User: How does this 89-residue minibinder sit on its target, a putative flagella synthesis protein from Salinisphaera?

Target sequence: MNDPFAINLQQHHDALGEFMTLLETEQSLFTDAPVAVDALARLTERKAAQAKTLEQLDGQRRAILHERGYSTDRDGASQLAGALEQDALWQALLERIEAARMQNQINGLAIGTRLDHTNRTLSFLQRETGQTLYGPNGRTRAFGSNHSLRNGV

Starting design: MEEYRKRLRKLIEIVQANPYDLDAYENFKKETNKLLDEVMEDGNFSEEEKDKLWDELAKQIKKVYKEGKKAVKEFLKILKKLAKKYYNQ

In silico complex, binder last:
């Protein structure tokens, strides 16, 4: 099928597949230890670029629908897809749109949870770096005591 | 004495495998406190030998926390940037 609408559906479907891979990679990078910070930064840029591509493909589909006298919503897209015998591709695209939306919500919650946990790690480390390790060495050398008690005798 | 140094090196490797994880640092603190206590309780060494080893190990432990703090601060910069993108979607 060389119809511009069918080409758009295929391109959108494939671009969402790539976006899903980026979202799944993002999720796995939050669970890795150590986290590859440079990989996460590069992934963020790729994800933003892919989101722009998805927005462009959505706009193109809506423009085609409008030009052909269909509503630009899901009902219009279903009608034109049916007329072009592209129902299976349209349904596959809808499934990927929902899967991407769900994965994006999961990742957003995961980032929020990771921020909270990482701030607690920072607080812990700030306390440990701001404290002197107290042990009998300092008290023992200063007073000649063999005891590790705080009050030293 | 080399056995205590070897134990600390292993503990450092373990926590550095999870350098952003609170539980990993809490376990590191627990195990290094235990290690330091065992040094001071070791009847095979003089008090001067124990003090010297304790100071050596404590300096390494402090360095792990300082390096961890730096790594966590860098990771937080990335997480905040990502969170902003999700907030703005």
């Amino acid at each position: 099928m060389n119809d511009p609408f069918a080409i758009n559906l295929q391109q959108h479907h494939d671009a969402l597949g790539e976006f899903m891979t980026l979202l799944e990679t993002e999720q796995s990078l939050f669970t890795d230890a150590p986290v590859a910070v440079d990989a996460l930064a590069r992934l963020t840029e790729r994800k933003a670029a892919q989101a722009k591509t998805l927005e462009q493909l959505d706009g193109q589909r809506r423009a085609i629908l409008h030009e052909r006298g269909y509503s630009t919503d899901r009902d219009g897209a279903s009608q034109l897809a049916g007329a072009l015998e592209q129902d299976a591709l349209w349904q596959a695209l809808l499934e990927r749109i929902e899967a991407a939306r769900m994965q994006n919500q999961i990742n957003g919650l995961a980032i929020g949870t990771r921020l909270d946990h990482t701030n607690r790690t920072l607080s812990f480390l700030q306390r440990e770096t701001g404290q002197t390790l107290y042990g009998p060495n300092g008290r023992t050398r200063a007073f000649g005591s063999n005891h590790s008690l705080r009050n030293g005798v | 004495m080399e056995e205590y140094r070897k134990r600390l090196r292993k503990l450092i490797e373990i926590v550095q495998a999870n350098p952003y994880d609170l539980d990993a640092y809490e376990n590191f603190k627990k195990e290094t406190n235990k290690l330091l206590d065992e040094v001071m309780e070791d009847g095979n060494f003089s008090e001067e030998e124990k003090d010297k080893l304790w100071d050596e190990l404590a300096k390494q432990i402090k360095k792990v926390y300082k390096e961890g703090k730096k790594a966590v601060k860098e990771f937080l910069k990335i997480l905040k940037k990502l969170a902003k993108k999700y907030y703005n979607q």

Advisor: Its third helix supplies most of the interface. Binder Phe75, Leu79 and Leu82 cover a largely nonpolar patch including target Phe30, Leu40, Ile111 and Leu115, while binder Tyr86 hydrogen-bonds to target Glu26 and Lys47. From the second helix, binder Leu22 and Tyr25 rest against target Thr121 and Phe124. All structures and binding effects here are predictions from modelled interfaces, not measurements. Each mutant is compared with the template, the best design so far.

User: Is the binder substitution Lys62Gln favourable for binding?

Advisor: It is predicted to be neutral. This third-helix lysine only grazes target Gln131, and glutamine just brushes target Glu128, Thr129 and a nearby loop. Such a marginal position apparently has little use for the charge.

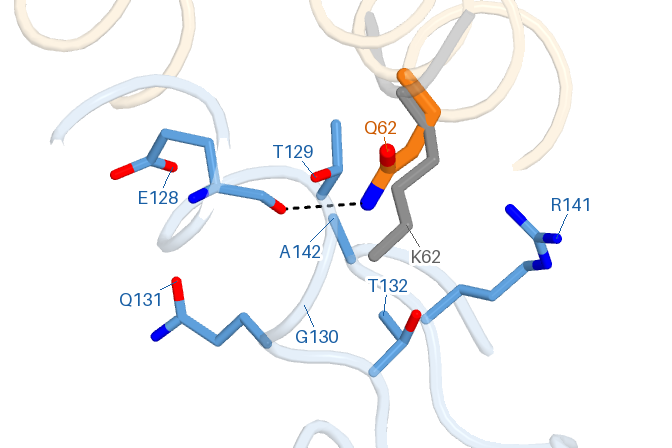
Lys62Gln near target Glu128, Thr129, Gln131 and Arg141, with the old side chain gray, the new one orange and target residues blue. Dashes in these pictures mark polar contacts in a single prediction; a bond that most other predictions lack is treated as absent in the text.

User: Would Asp21Ala bind more weakly than the template, or more strongly?

Advisor: Probably neither; the predictions are roughly equal. In the loop before the second helix, aspartate and alanine both make only glancing contact with target Thr121, so removing the carboxylate seems to cost little.

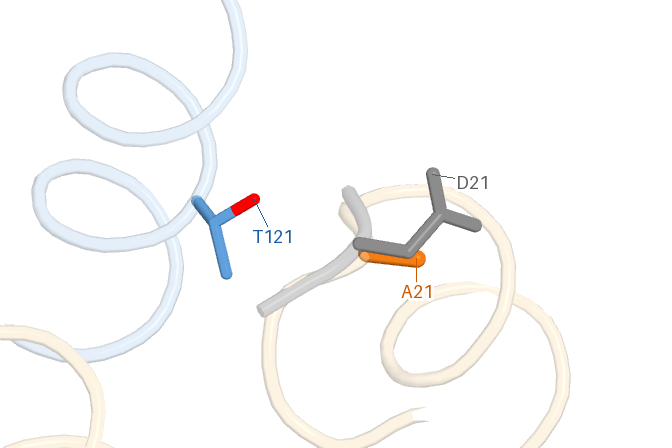
Asp21Ala beside target Thr121.

User: Claim: Tyr65Val and the template bind about equally. True or false?

Advisor: True, as modelled. The third-helix tyrosine lies against target Leu125 and Glu128. The smaller valine gives these up and meets target Phe143, as do binder Phe28 and Lys29, which may compensate.

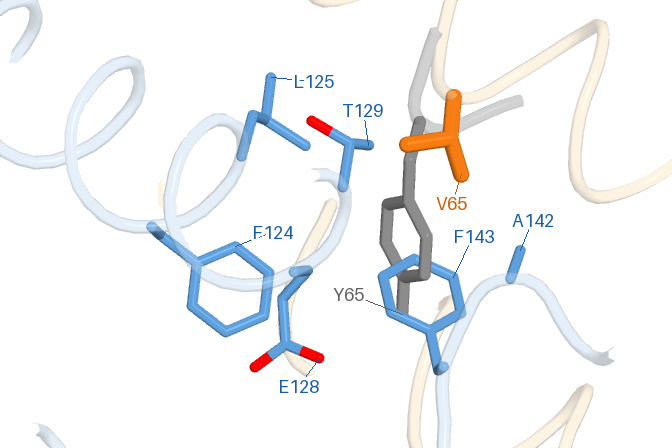
Tyr65Val with target Leu125, Glu128 and Phe143.

User: Does Leu82Tyr bind more tightly than the template?

Advisor: Yes, it is predicted to bind more tightly, and it becomes the template. Late in the third helix, leucine nestles among target Phe30, Leu40, Thr44 and Ile111. Tyrosine keeps those neighbours and also hydrogen-bonds to target Glu26. A ring tipped with a hydroxyl plausibly suits a nonpolar pocket with an acidic edge. The pose shifts too, so the gain may not be wholly local: binder Tyr86 loses its bond to target Glu26, and binder Asp21 gains one to target His117.

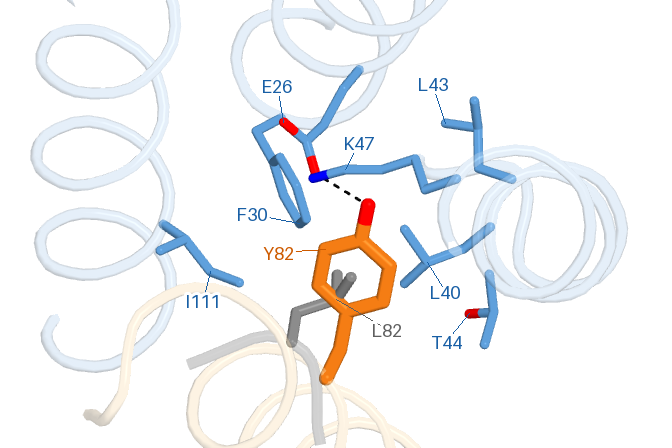
Leu82Tyr among target Glu26, Phe30, Leu40, Thr44 and Ile111.

User: On this template, is Lys62Gln a favourable substitution?

Advisor: The prediction is again neither favourable nor harmful. Lysine skims target Thr129 and the following loop, while glutamine only skims target Asn151. Neither has a firm hold.

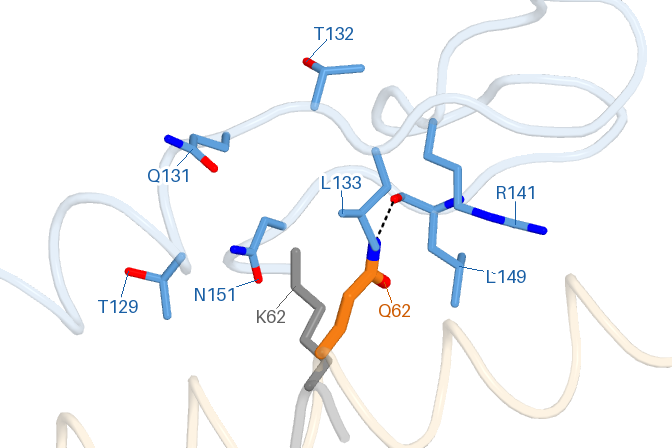
Lys62Gln near target Thr129, Gln131, Thr132 and Asn151.

User: Would Lys29Arg weaken binding or strengthen it?

Advisor: Neither, by the prediction. At this second-helix position, both residues touch target Phe124 and form a salt bridge with target Glu128. Arginine also comes near the like charge of target Arg127, which could offset any benefit from its broader charged group.

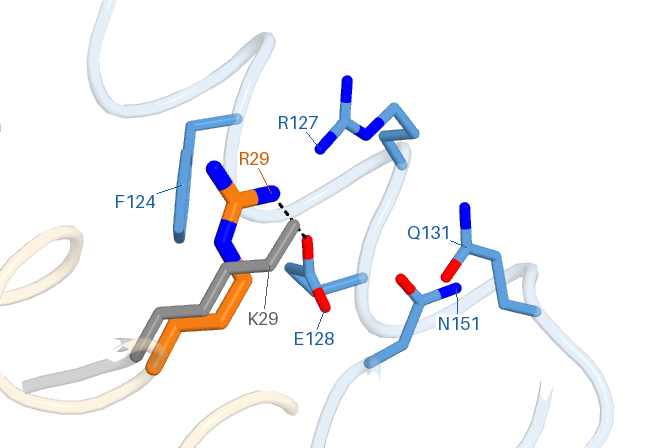
Lys29Arg with target Phe124, Arg127 and Glu128.

User: Claim: Asp55Glu leaves binding about the same. True or false?

Advisor: True, in the predictions. This third-helix aspartate has a salt bridge to target Arg141 in the starting design, but now merely brushes target Pro136. The longer glutamate approaches that arginine without restoring the bridge.

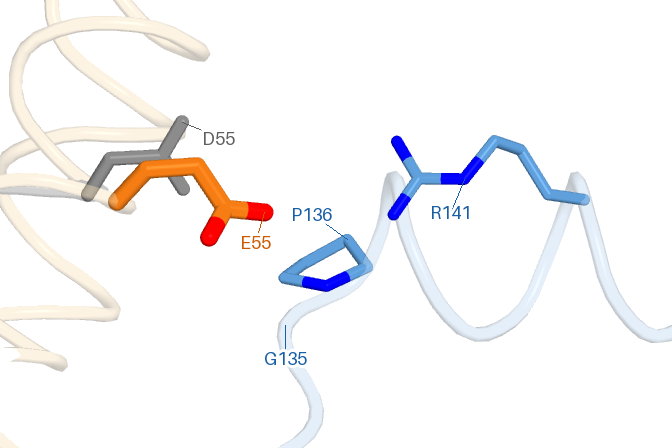
Asp55Glu near target Pro136 and Arg141.

User: Does Tyr86Phe tighten binding?

Advisor: Yes, the predicted binding is tighter, and this mutant becomes the template, retaining Tyr82. Near the binder's C-terminus, Tyr86 now rests on target Thr44 and Lys47 and hydrogen-bonds to the threonine's backbone. Phenylalanine keeps the packing without the bond. A hydroxyl must shed water to enter an interface, and perhaps that bond does not repay the cost. Distant contacts also change, including a new bond from binder Lys62 to the backbone of target Thr129, so the cause is uncertain.

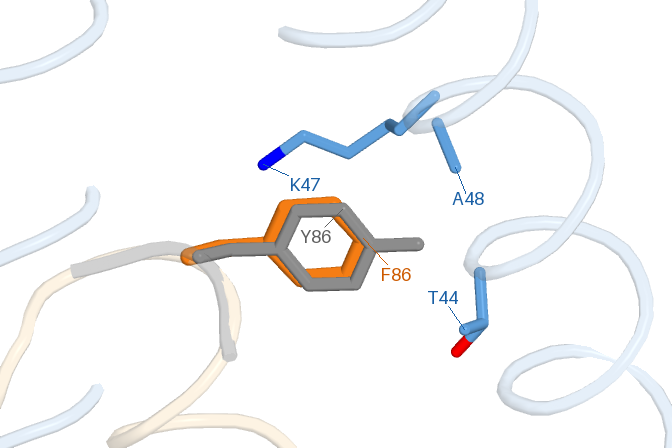
Tyr86Phe against target Thr44, Lys47 and Ala48.

User: Is Lys73Gln favourable?

Advisor: It comes out neutral in the predictions. Both side chains lean from the third helix onto target Leu122, a contact that presumably uses their hydrocarbon stems and needs no charge.

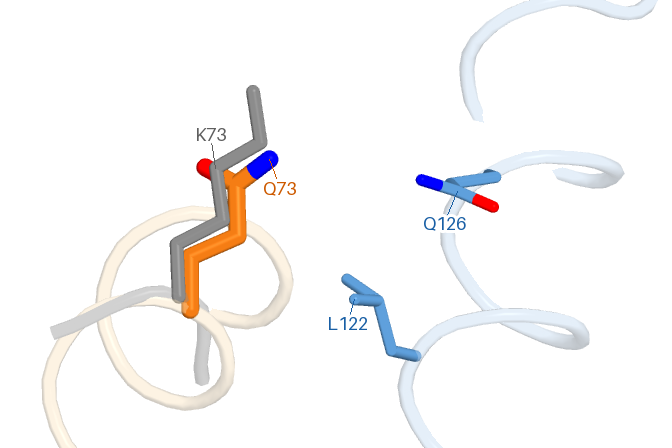
Lys73Gln with target Leu122 and Gln126.

User: Would Tyr87Leu bind more weakly or more strongly?

Advisor: More weakly, the predictions say, so Tyr87 stays. In the template it occupies the site that Tyr86 fills in the starting design, hydrogen-bonding to target Glu26, Lys47 and Asn104 and lying along target Asn107, Gly108 and Ile111. Leucine cannot make those bonds and finds no stable contact. Binder Phe86 moves from target Thr44 and Lys47 toward the vacancy, but apparently cannot replace the tyrosine.

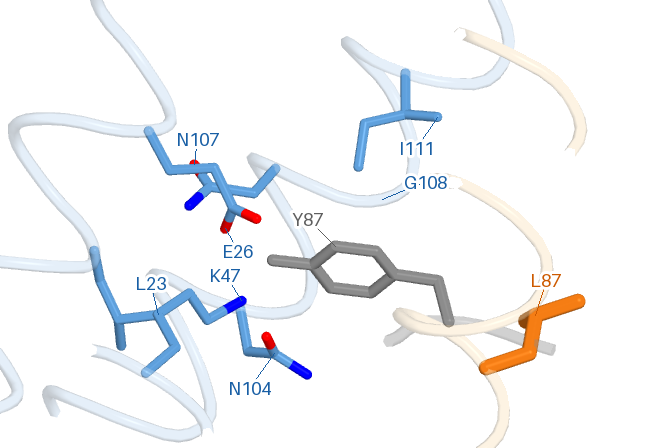
Tyr87Leu among target Glu26, Lys47, Asn104, Gly108 and Ile111.

User: Claim: Tyr82Ser binds about as well as the template. True or false?

Advisor: False; it is predicted to bind worse, and Tyr82 is kept. Serine loses the hydrogen bond to target Glu26 and the packing with target Phe30 and Leu40, and scarcely reaches target Thr44 and Ile111. A hydroxyl alone seems insufficient without a ring to fill the pocket and carry it far enough.

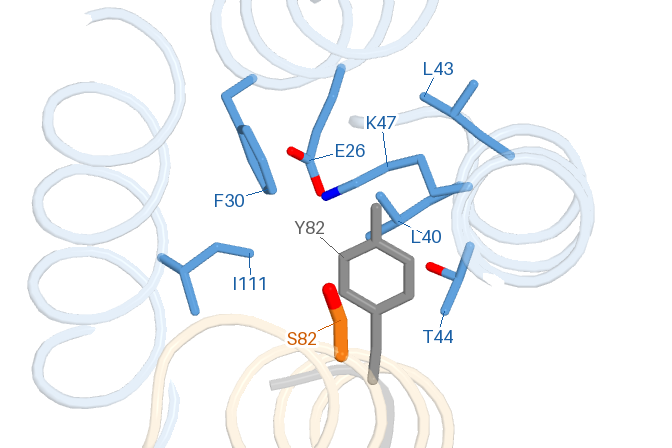
Tyr82Ser among target Glu26, Phe30, Leu40, Thr44 and Ile111.

User: Does Ile61Met bind more tightly?

Advisor: No, the modelled binding is just as tight. This third-helix isoleucine no longer meets target Leu133 as it does in the starting design, and the more flexible methionine finds no lasting partner either.

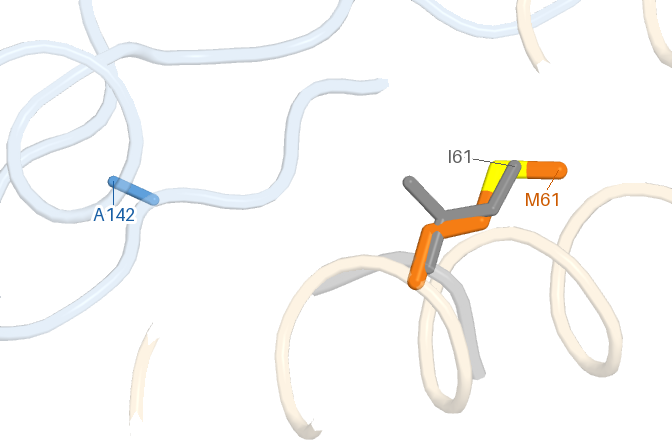
Ile61Met near target Ala142.

User: Is Ile61Phe a favourable substitution?

Advisor: It is predicted to be neutral. Unlike isoleucine, the ring reaches target Phe143, and binder Asp51 gains a salt bridge with target Arg139. However, binder Lys62 loses its bonds to the backbone of target Thr129 and Gln131, so gains and losses may cancel.

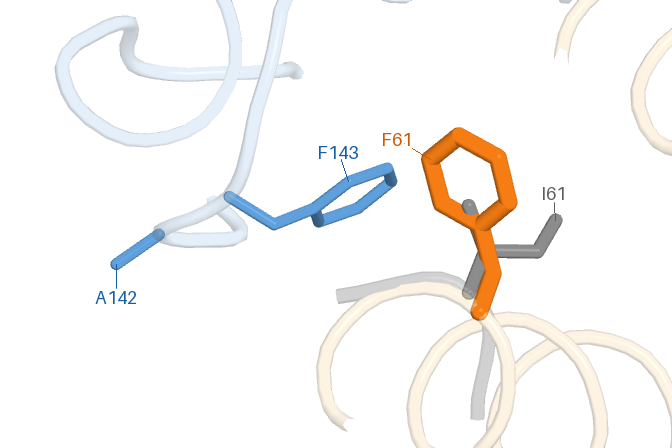
Ile61Phe with target Ala142 and Phe143.

User: Would Tyr65Arg bind more weakly or more strongly?

Advisor: The two are expected to be roughly equal. Arginine trades the ring's packing against target Leu125 and Glu128 for a salt bridge with that glutamate. Together with the valine result, this suggests a tolerant position.

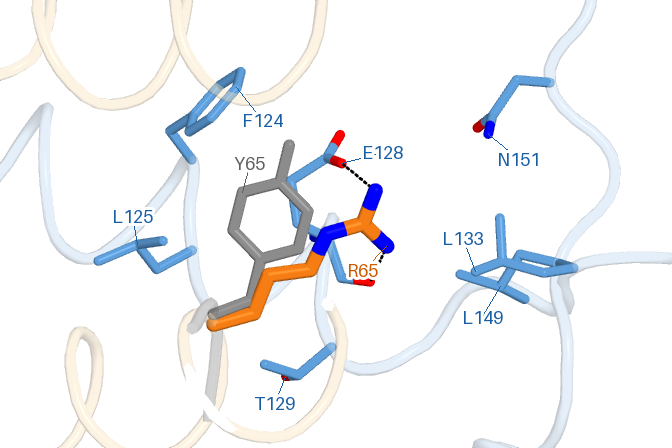
Tyr65Arg with target Leu125 and Glu128.

User: Claim: Lys69Tyr and the template bind about equally. True or false?

Advisor: True, as computed. Midway along the third helix, lysine runs over target Leu125 and Gln126 and hydrogen-bonds to target Thr129. Tyrosine loses the threonine but keeps the other neighbours and adds target Leu122, apparently an even exchange of polar for nonpolar contact.

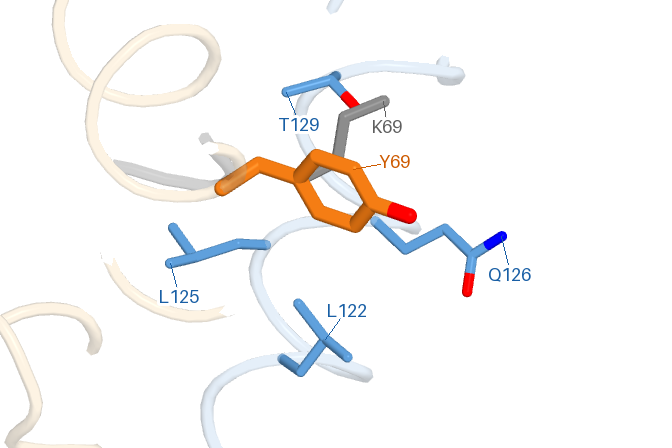
Lys69Tyr with target Leu122, Leu125, Gln126 and Thr129.

User: Does Glu26Phe, in the binder's second helix, tighten binding?

Advisor: No, predicted binding is about unchanged. Glutamate and phenylalanine both lie against target Phe124. Pairing aromatic rings can help, but the contacts do not reveal why it brings no gain here.

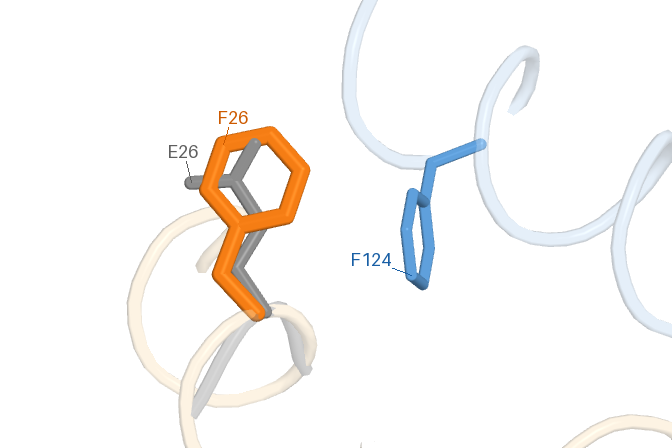
Binder Glu26Phe beside target Phe124.

User: Is Trp54His favourable?

Advisor: The prediction is neutral. Early in the third helix, tryptophan rests on target Leu133 and Arg139, whereas the smaller histidine only grazes target Tyr134, Gly135 and Arg141. The tryptophan's partners vary between mutants, suggesting that this target loop offers little firm grip.

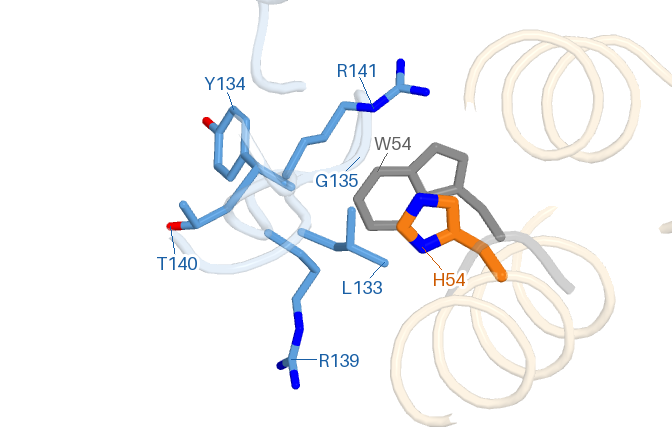
Trp54His with target Leu133, Tyr134, Gly135, Arg139 and Arg141.

User: Which design is best overall?

Advisor: Leu82Tyr + Tyr86Phe, which is predicted to bind far better than the starting design, with a confidently modelled interface.

Final design: MEEYRKRLRKLIEIVQANPYDLDAYENFKKETNKLLDEVMEDGNFSEEEKDKLWDELAKQIKKVYKEGKKAVKEFLKILKKYAKKFYNQ

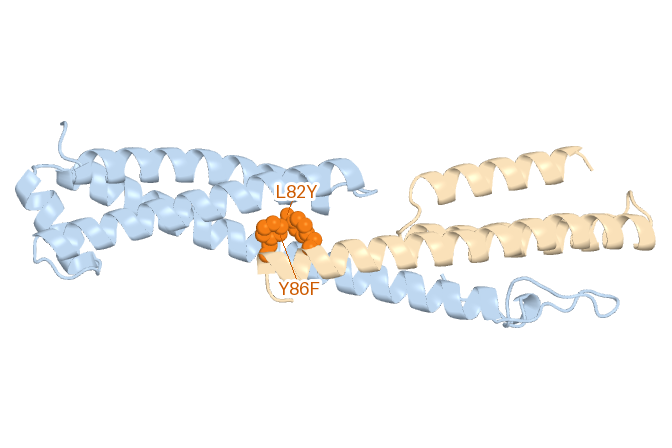
The whole final complex, with the target pale blue, the binder pale orange and the side chains that differ from the start as orange spheres.

User: What does this target want from a binder?

Advisor: The predictions favour an aromatic cluster at the end of the binder's third helix. Position 82 does best with tyrosine, which fills the pocket of target Phe30, Leu40, Thr44 and Ile111 and bonds to target Glu26. Position 87 favours tyrosine too, engaging target Glu26, Lys47 and Asn104. With Tyr82 present, position 86 prefers phenylalanine to tyrosine against target Thr44 and Lys47.

Binder Phe75, Leu76, Ile78 and Leu79 continue the nonpolar face, and binder Leu22 and Tyr25 cover target Thr121 and Phe124, though no mutant tests them. Binder positions 21, 26, 29, 54, 55, 61, 62, 65, 69 and 73 tolerate the substitutions tried, and an added salt bridge or ring contact there brings no clear predicted gain. What the predictions disfavour is shrinking Tyr82 to a small residue that leaves its pocket empty, or replacing Tyr87 with an aliphatic one that cannot hydrogen-bond.